# Mutations in a minibinder against Hcp

The target is Hcp, a type VI secretion system needle protein from Cytophagales: MASFSAFFNAAGSGDCEVVKCSYSFNQAIDDKGRPSSKVQGGTIDVTIVSTDSAALTSWMLDPYKRESGKITFKRIDQDSTLKEISFEEAYCVSYQEQFDARGADTNTSMILSLTISANKINANGAVLDNKWV

The starting design is a minibinder of 70 residues: GGTLSARFTFDREGRGSVERVRRTADDEERRTVSVDNPSDRMTDLMFAIIAEPARPEELFERFAAAVAAN

This is the structural model for those sequences.
């Protein structure tokens, strides 16, 4: 079994280790359970370790700022990129900071939880495009 | 009306999961399938499903089938 590690980079943050990542999509259904809308995607929830949150805070606090970024998954035993999810024209729509209780030196680490809503997501070559105006 | 949704989660401990939720005005059905340290084949499937978000139900069943095949 190969272990993976993942790195998040957006809005000038540099590479931040990913603790957890999730991707979701949804679809409206009618009273009989049949689809009543297109599949809607483009929301990524990510939890990262960061020592400098200024760029990400700036992104979160500006409701009109769209940024691009990526999450790169690498196999630890091969030190090579296995998969990449990139996003374009994305808002940071939720931001939560937690102090890392296990930080032991003067270089304090933050655990940041972000929700990212993107116009476009490219998952390893396949594109979801929400076609925002 | 209601919603049908799916959520993929991966963490640095190597755990992967897919959760499927069907929610209507008076009911909620939630199903979850999880695996520790998914194989390369299962990881490839997770990425293929993300890249082709056809339906949350189909996504869940494909992942569940891959877990069962391990």
């Amino acid at each position: 079994m190969a272990s993976f590690s993942a790195f998040f980079n957006a809005a000038g943050s540099g590479d931040c280790e990913v603790v957890k990542c999730s991707y979701s999509f949804n679809q409206a259904i009618d009273d009989k359970g049949r689809p009543s809308s297109k599949v809607q995607g483009g929301t990524i929830d990510v939890t990262i370790v960061s020592t400098d949150s200024a760029a990400l805070t700036s992104w979160m606090l500006d409701p009109y700022k769209r940024e691009s970024g990526k999450i790169t998954f690498k196999r630890i035993d091969q030190d090579s990129t296995l998969k990449e999810i990139s996003f374009e024209e994305a808002y940071c729509v939720s931001y939560q900071e937690q102090f890392d209780a296990r930080g032991a030196d003067t270089n304090t680490s933050m655990i940041l939880s972000l929700t990212i809503s993107a116009n476009k997501i490219n998952a390893n070559g396949a594109v979801l495009d929400n076609k925002w105006v | 009306g209601g919603t049908l949704s799916a959520r993929f989660t991966f963490d640095r401990e190597g755990r992967g999961s897919v959760e499927r939720v069907r929610r209507t005005a008076d009911d909620e059905e939630r199903r979850t399938v999880s695996v520790d340290n998914p194989s390369d084949r299962m990881t490839d499937l997770m990425f293929a499903i993300i890249a082709e978000p056809a339906r949350p139900e189909e996504l869940f069943e494909r992942f569940a089938a891959a877990v069962a095949a391990n």

The site lies mostly on the target's β-strands. The binder's first strand pairs with the target stretch from Val19 to Ile29 through backbone hydrogen bonds. Its first helix rests against a hydrophobic surface that includes target Tyr23, Phe73 and Ile85, with salt bridges to target Arg75 and Lys83 nearby.

Every structure and binding outcome here is a computational prediction, not a measurement. Each mutant carries one mutation in the binder and is compared with the incumbent, the best design up to that point.

## Asparagine in place of Arg23

Arg23, on the binder's second strand, only grazes target Ile29. With asparagine here, the modelled interaction is essentially unchanged, and the starting design remains the incumbent. The shorter, neutral side chain is just as marginal a neighbor, which suggests that the positive charge contributes little.

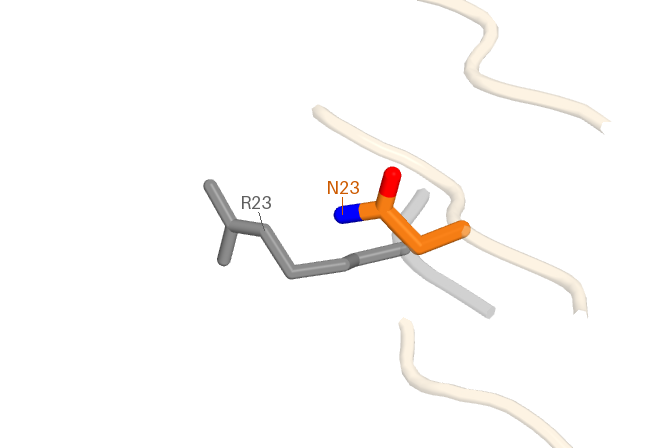
Asparagine in place of binder Arg23, with the old side chain gray and the new one orange; target residues, blue in the close-ups, are too distant to be drawn here. Throughout, dashed lines are the polar contacts of just the one model drawn; a bond that most other predictions lack is treated as absent in the text.

## Tyrosine in place of Arg22

Also on the second strand, Arg22 brushes target Ile29 and Gly33. The mutation is predicted to be tolerated without benefit, and it is not kept. The tyrosine ring settles against target Ile29, but this added nonpolar contact is apparently too peripheral to matter.

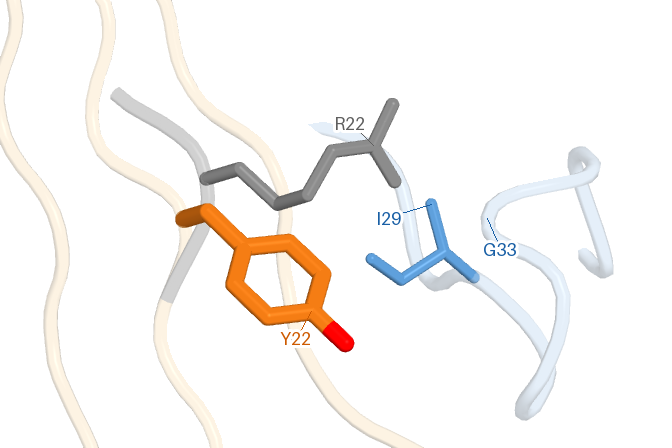
Tyrosine in place of binder Arg22, with target Ile29 and Gly33.

## Asparagine in place of Asp11

Asp11 ends the binder's first strand and lies against target Lys20. The calculation has no clear preference between acid and amide, so aspartate stays. Asparagine keeps the contact with the lysine, implying that a negative charge is not essential here.

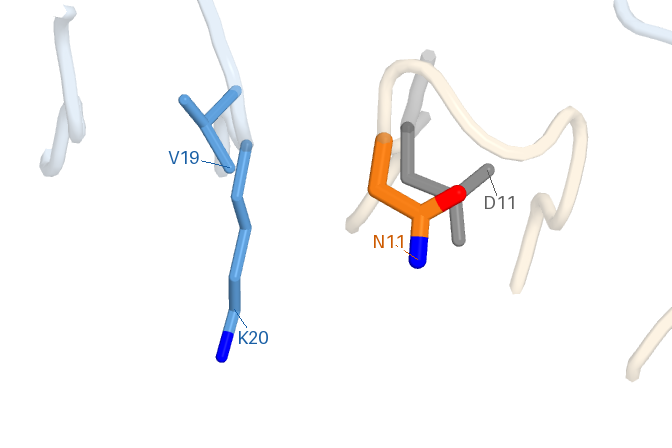
Asparagine in place of binder Asp11, with target Val19 and Lys20.

## Threonine in place of Leu4

Leu4, early in the first strand, pairs through its backbone with target Gln27. This mutant comes out level with the incumbent and is set aside. Threonine preserves the pairing and adds contact with target Gln27 and Ile29. Elsewhere, binder Asp44 leaves target Lys83 and takes over the salt bridge to target Arg75 from binder Asp40, so gains and losses may cancel.

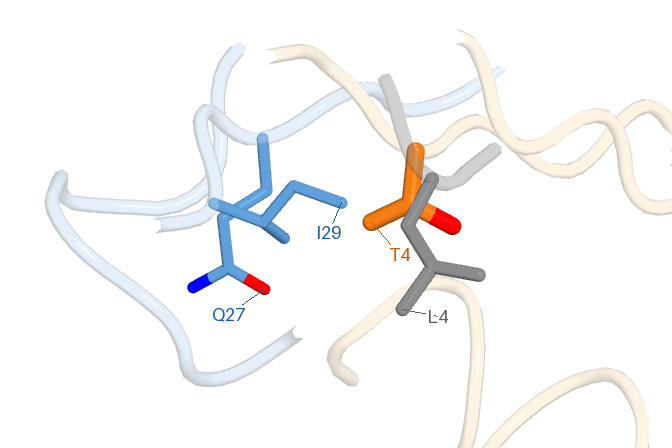
Threonine in place of binder Leu4, with target Gln27 and Ile29.

## Proline in place of Asp11

The aspartate beside target Lys20 now becomes proline. The modelled interaction gets weaker, and Asp11 is retained. Proline makes only glancing contact with target Ser3, Phe4, Val19 and Lys20, while neighboring binder Phe10 loses target Phe73. Since asparagine is tolerated, the lost charge is an unlikely cause. More probably, proline's constrained ring and missing amide hydrogen distort the end of the strand.

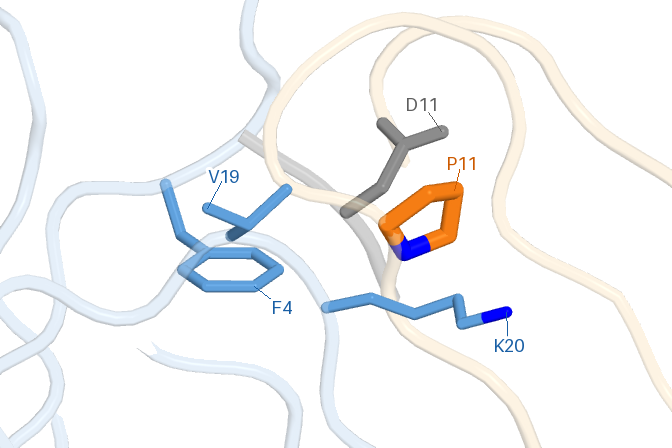
Proline in place of binder Asp11, with target Phe4, Val19 and Lys20.

## Aspartate in place of Thr9

Thr9 sits on the first strand against target Lys20 and Ser22. The mutation is predicted to be neutral, leaving the incumbent as it is. Aspartate keeps only the serine contact. An acid might be expected to pair with the nearby lysine, but no such salt bridge appears.

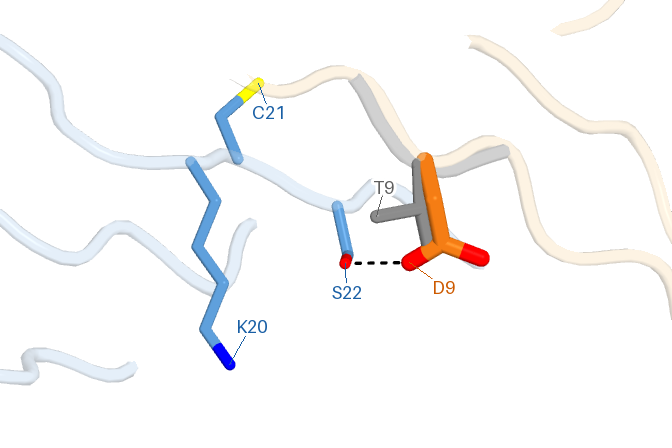
Aspartate in place of binder Thr9, with target Lys20, Cys21 and Ser22.

## Asparagine in place of Phe8

Phe8, within the first strand, pairs with the backbone of target Tyr23 and leans its ring on target Phe25. Asparagine makes little difference to the calculation and is not adopted. The backbone pairing survives, the ring contact disappears, and binder Arg22 moves against target Ile29. The aromatic contact therefore seems to offer little net benefit.

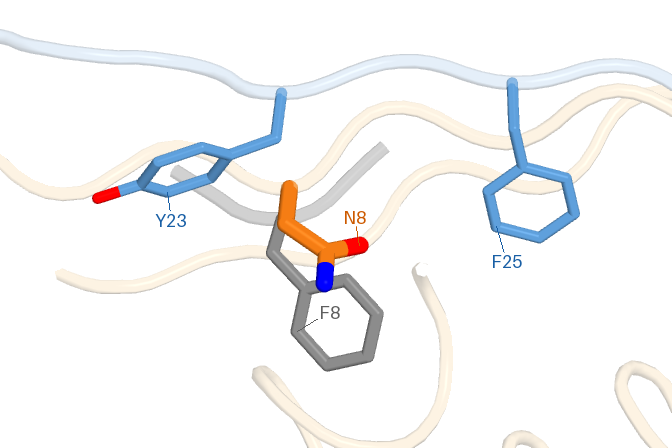
Asparagine in place of binder Phe8, with target Tyr23 and Phe25.

## Isoleucine in place of Phe8

The same phenylalanine, paired with target Tyr23 and touching target Phe25, is exchanged for isoleucine. This mutant is favored by the calculation and becomes the incumbent.

Ile8 holds the backbone pairing but gains no target contact of its own. Binder Arg22 meets target Ile29, as it also does in the asparagine mutant, and binder Ala51 loses target Ala126, so the contacts do not explain the gain. One possibility is that a β-branched hydrophobic residue, well suited to a strand, steadies the segment that pairs with the target.

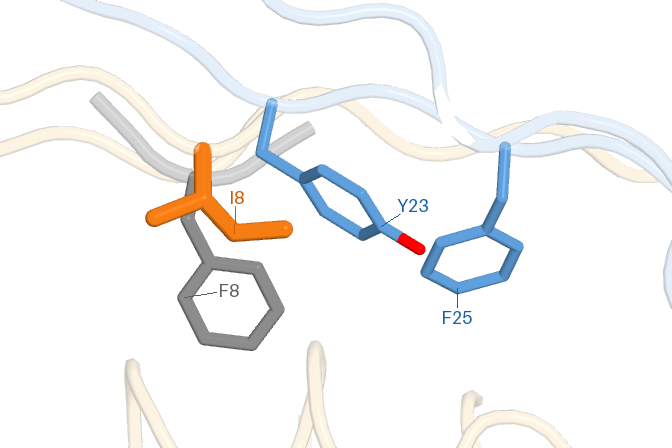
Isoleucine in place of binder Phe8, with target Tyr23 and Phe25.

## Methionine in place of Thr43

In the incumbent, Thr43 on the first helix scarcely reaches target Phe4. With methionine, the modelled interaction gets stronger, and the mutation is carried forward alongside Ile8.

Met43 lies against target Leu82 and Lys83. Its long, flexible side chain probably reaches nonpolar surface that threonine cannot, and methionine is generally more comfortable in a helix. Other changes may contribute: binder Phe10 gains packing with target Cys21, and binder Asn37 touches target Ala2 and hydrogen-bonds to the backbone of target Ser3.

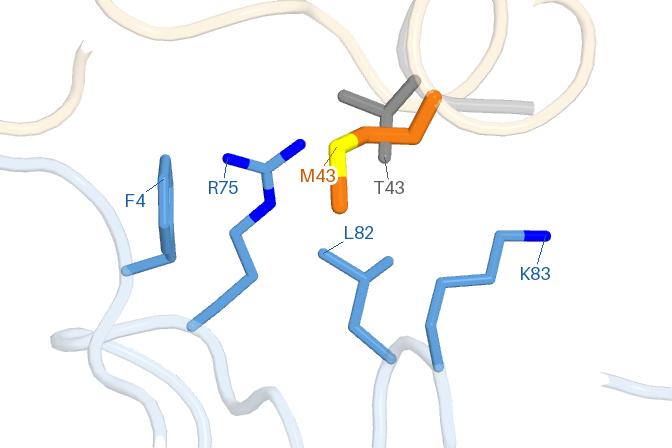
Methionine in place of binder Thr43, with target Phe4, Arg75, Leu82 and Lys83.

## Glutamine in place of Asp40

Asp40, early in the first helix, forms a salt bridge with target Arg75. Glutamine is predicted to be tolerated, though it does not displace the incumbent. It hydrogen-bonds to the same arginine, so a neutral polar partner appears adequate, even though the backbone of binder Pro38 loses its own bond to that residue.

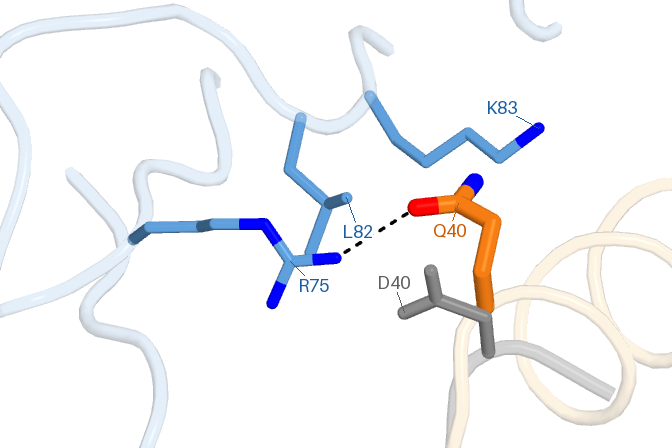
Glutamine in place of binder Asp40, with target Arg75, Leu82 and Lys83.

## Glycine in place of Arg55

Arg55 lies in the loop between the binder's helices and has no lasting contact with the target. The modelled interaction holds steady, and arginine stays. Glycine only skims target Gln27, while contacts along the binder's first strand shuffle. The arginine side chain seems dispensable to the interface.

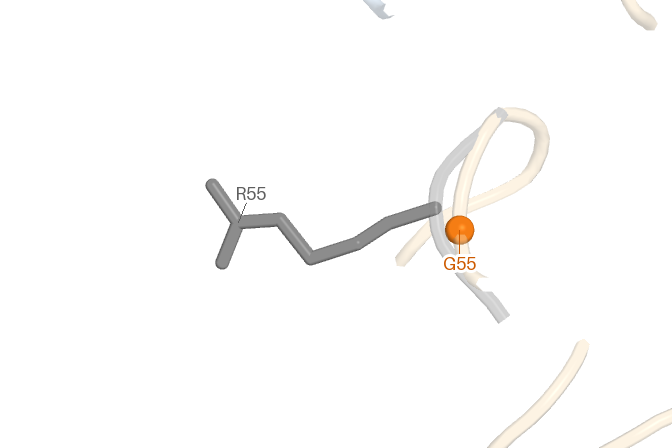
Glycine in place of binder Arg55, with no target residue near enough to be drawn.

## Glutamate in place of Asn37

Asn37, in the loop before the first helix, hydrogen-bonds to target Met1 and Ser3 and rests against target Ala2 and Ser3. The calculation rates the mutant about equal to the incumbent, which is retained. Glutamate keeps only the alanine contact. The lost hydrogen bonds may be worth little because they involve the target's N-terminus, which is probably mobile and exposed to water.

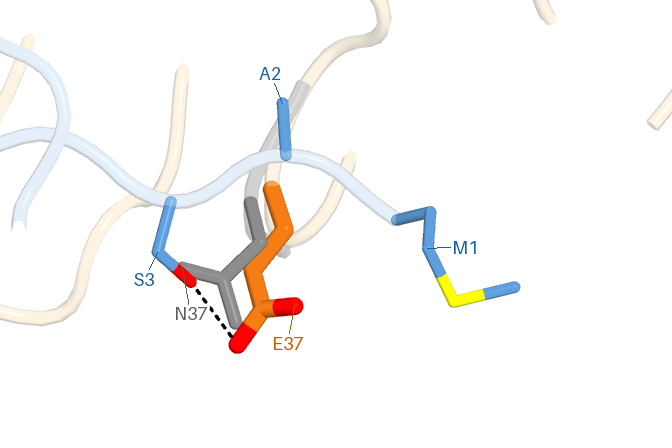
Glutamate in place of binder Asn37, with target Met1, Ala2 and Ser3.

## Aspartate in place of Glu52

Glu52, in the loop after the first helix, has no consistent partner on the target. Shortening it has no clear predicted effect, and the mutation is dropped. Aspartate finds no partner either, as expected for a conservative exchange at a position that does not engage the target.

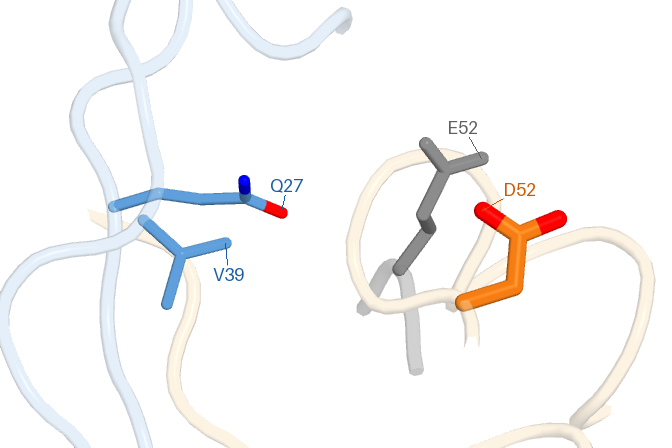
Aspartate in place of binder Glu52, with target Gln27 and Val39.

## Tyrosine in place of Ile8

Ile8 meets the target through its backbone pairing with target Tyr23. Tyrosine is strongly disfavored by the calculation, so isoleucine remains.

The pairing persists and the new ring reaches target Phe25. However, binder Phe10 loses its packing with target Cys21, and binder Pro38 loses both target Phe4 and Arg75. The bulky ring may shift how the binder sits, at a cost that the local contact cannot repay. This would fit phenylalanine also ranking below isoleucine.

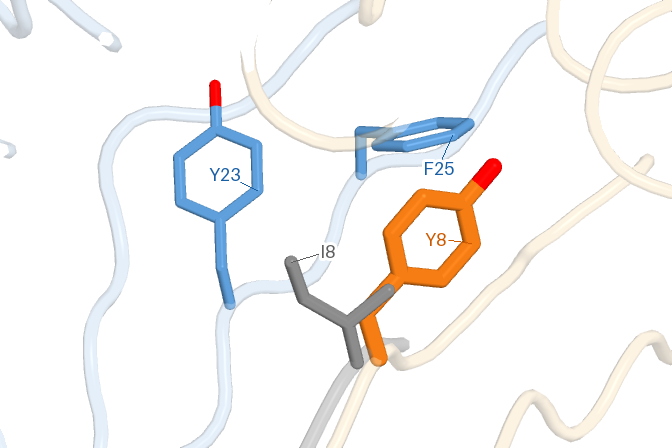
Tyrosine in place of binder Ile8, with target Tyr23 and Phe25.

## Alanine in place of Ile8

Here Ile8, the backbone partner of target Tyr23, is trimmed to a methyl side chain. The modelled interaction gets much weaker, and the incumbent stands.

The pairing is intact, and binder Met43 and Ala51 even gain contact with target Phe73 and Ala126, respectively, so the contacts do not account for the drop. Alanine has a low preference for strands and may leave this one poorly supported. Together, the variants at this position suggest that intermediate size, hydrophobicity and β-branching suit it best.

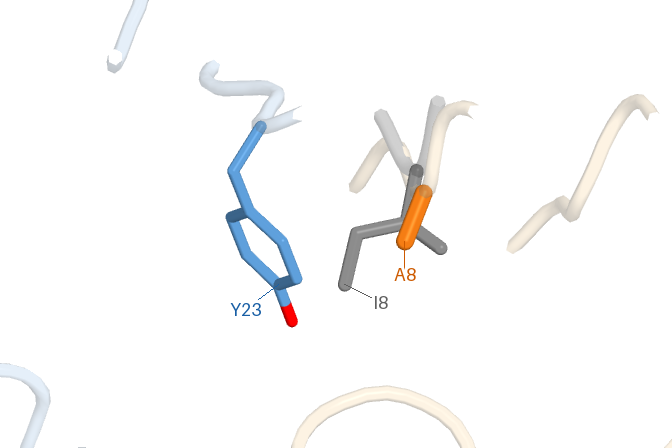
Alanine in place of binder Ile8, with target Tyr23.

## Aspartate in place of Phe47

Phe47 projects from the first helix among target Phe73, Lys83, Ile85 and Asn124. The mutation is predicted to be damaging and is not carried forward. Aspartate hydrogen-bonds to target Tyr23 and Asn124 and forms a salt bridge with target Lys83, but the packing against target Phe73 and Ile85 is gone. The polar bonds probably cannot offset the lost ring and the cost of stripping water from a charge in a largely hydrophobic patch.

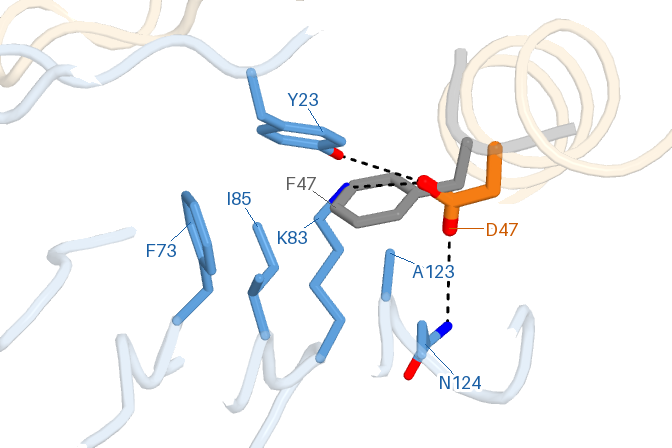
Aspartate in place of binder Phe47, with target Tyr23, Phe73, Lys83, Ile85, Ala123 and Asn124.

## Glutamate in place of Pro38

Pro38, in the loop leading into the first helix, touches target Phe4 and accepts a backbone hydrogen bond from target Arg75. The calculation disfavors glutamate, and proline is kept. The new residue holds neither contact and establishes no other. Proline likely supplies both a small nonpolar surface and the rigidity that points the backbone toward the arginine.

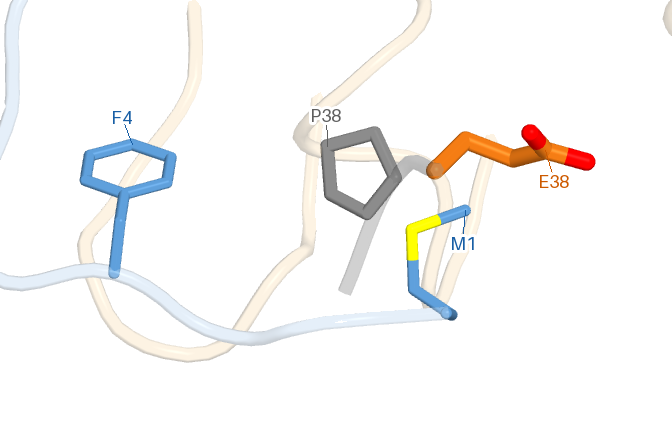
Glutamate in place of binder Pro38, with target Met1 and Phe4.

## Leucine in place of Pro56

Pro56 begins the second helix. It touches target Phe25 in the starting design but has no stable target contact in the incumbent. Leucine is predicted to be advantageous, and this mutant becomes the incumbent.

Leu56 rests against target Phe25, plausibly because its longer hydrophobic side chain spans the gap to the ring. The preceding loop may also adjust, since the backbone of binder Pro53 now hydrogen-bonds to target Gln27. Binder Leu4 gains contact with target Ile29, while binder Phe47 loses target Asn124.

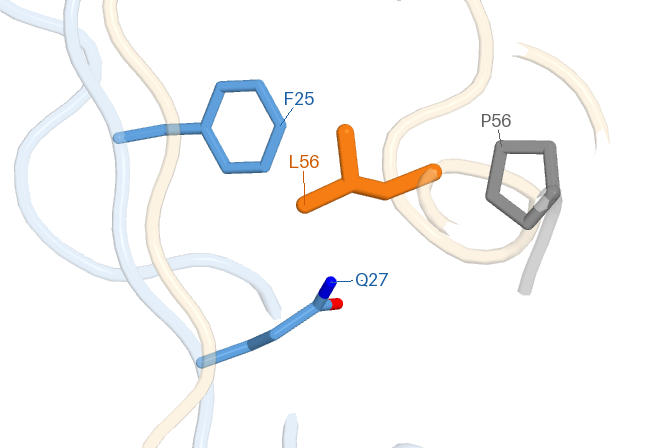
Leucine in place of binder Pro56, with target Phe25 and Gln27.

## The design with Ile8, Met43 and Leu56

The best design of the series combines isoleucine in place of Phe8, methionine in place of Thr43 and leucine in place of Pro56. The calculation favors it over the start by a wide margin, and its interface is predicted with confidence.

Its sequence is: GGTLSARITFDREGRGSVERVRRTADDEERRTVSVDNPSDRMMDLMFAIIAEPARLEELFERFAAAVAAN

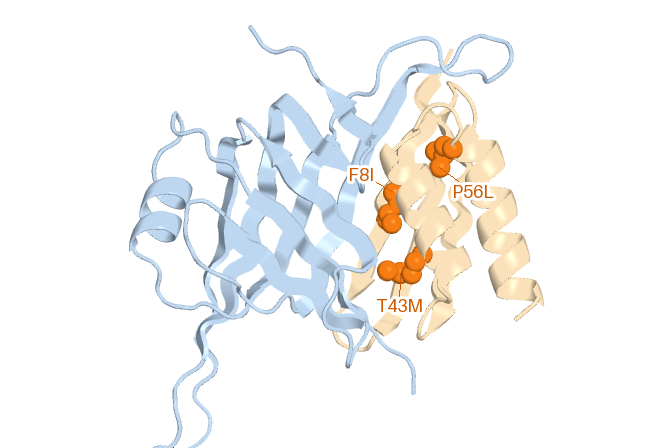
The whole final complex, with the target pale blue, the binder pale orange and the side chains that differ from the start as orange spheres.

## What this target wants from a binder

The predictions favor a binder strand that pairs along target Val19 to Ile29, with binder Phe10 against target Phe4 and Phe73. At binder position 8 they prefer the medium-sized, branched isoleucine to the aromatic, polar and very small residues tried.

Beside this strand, they favor hydrophobic side chains long enough to reach the target: methionine at binder position 43 for target Leu82 and Lys83, phenylalanine at 47 for target Phe73 and Ile85, and leucine at 56 for target Phe25. Proline suits binder position 38, next to target Phe4 and Arg75.

The changes to avoid, by these predictions, are tyrosine or alanine at binder position 8 above all, along with proline at 11, glutamate at 38 and aspartate at 47. The exchanges tried at binder positions 4, 9, 22, 23, 37, 40, 52 and 55 make little difference. Overall, the predictions favor a well-supported strand and well-fitted nonpolar packing over added hydrogen bonds or salt bridges.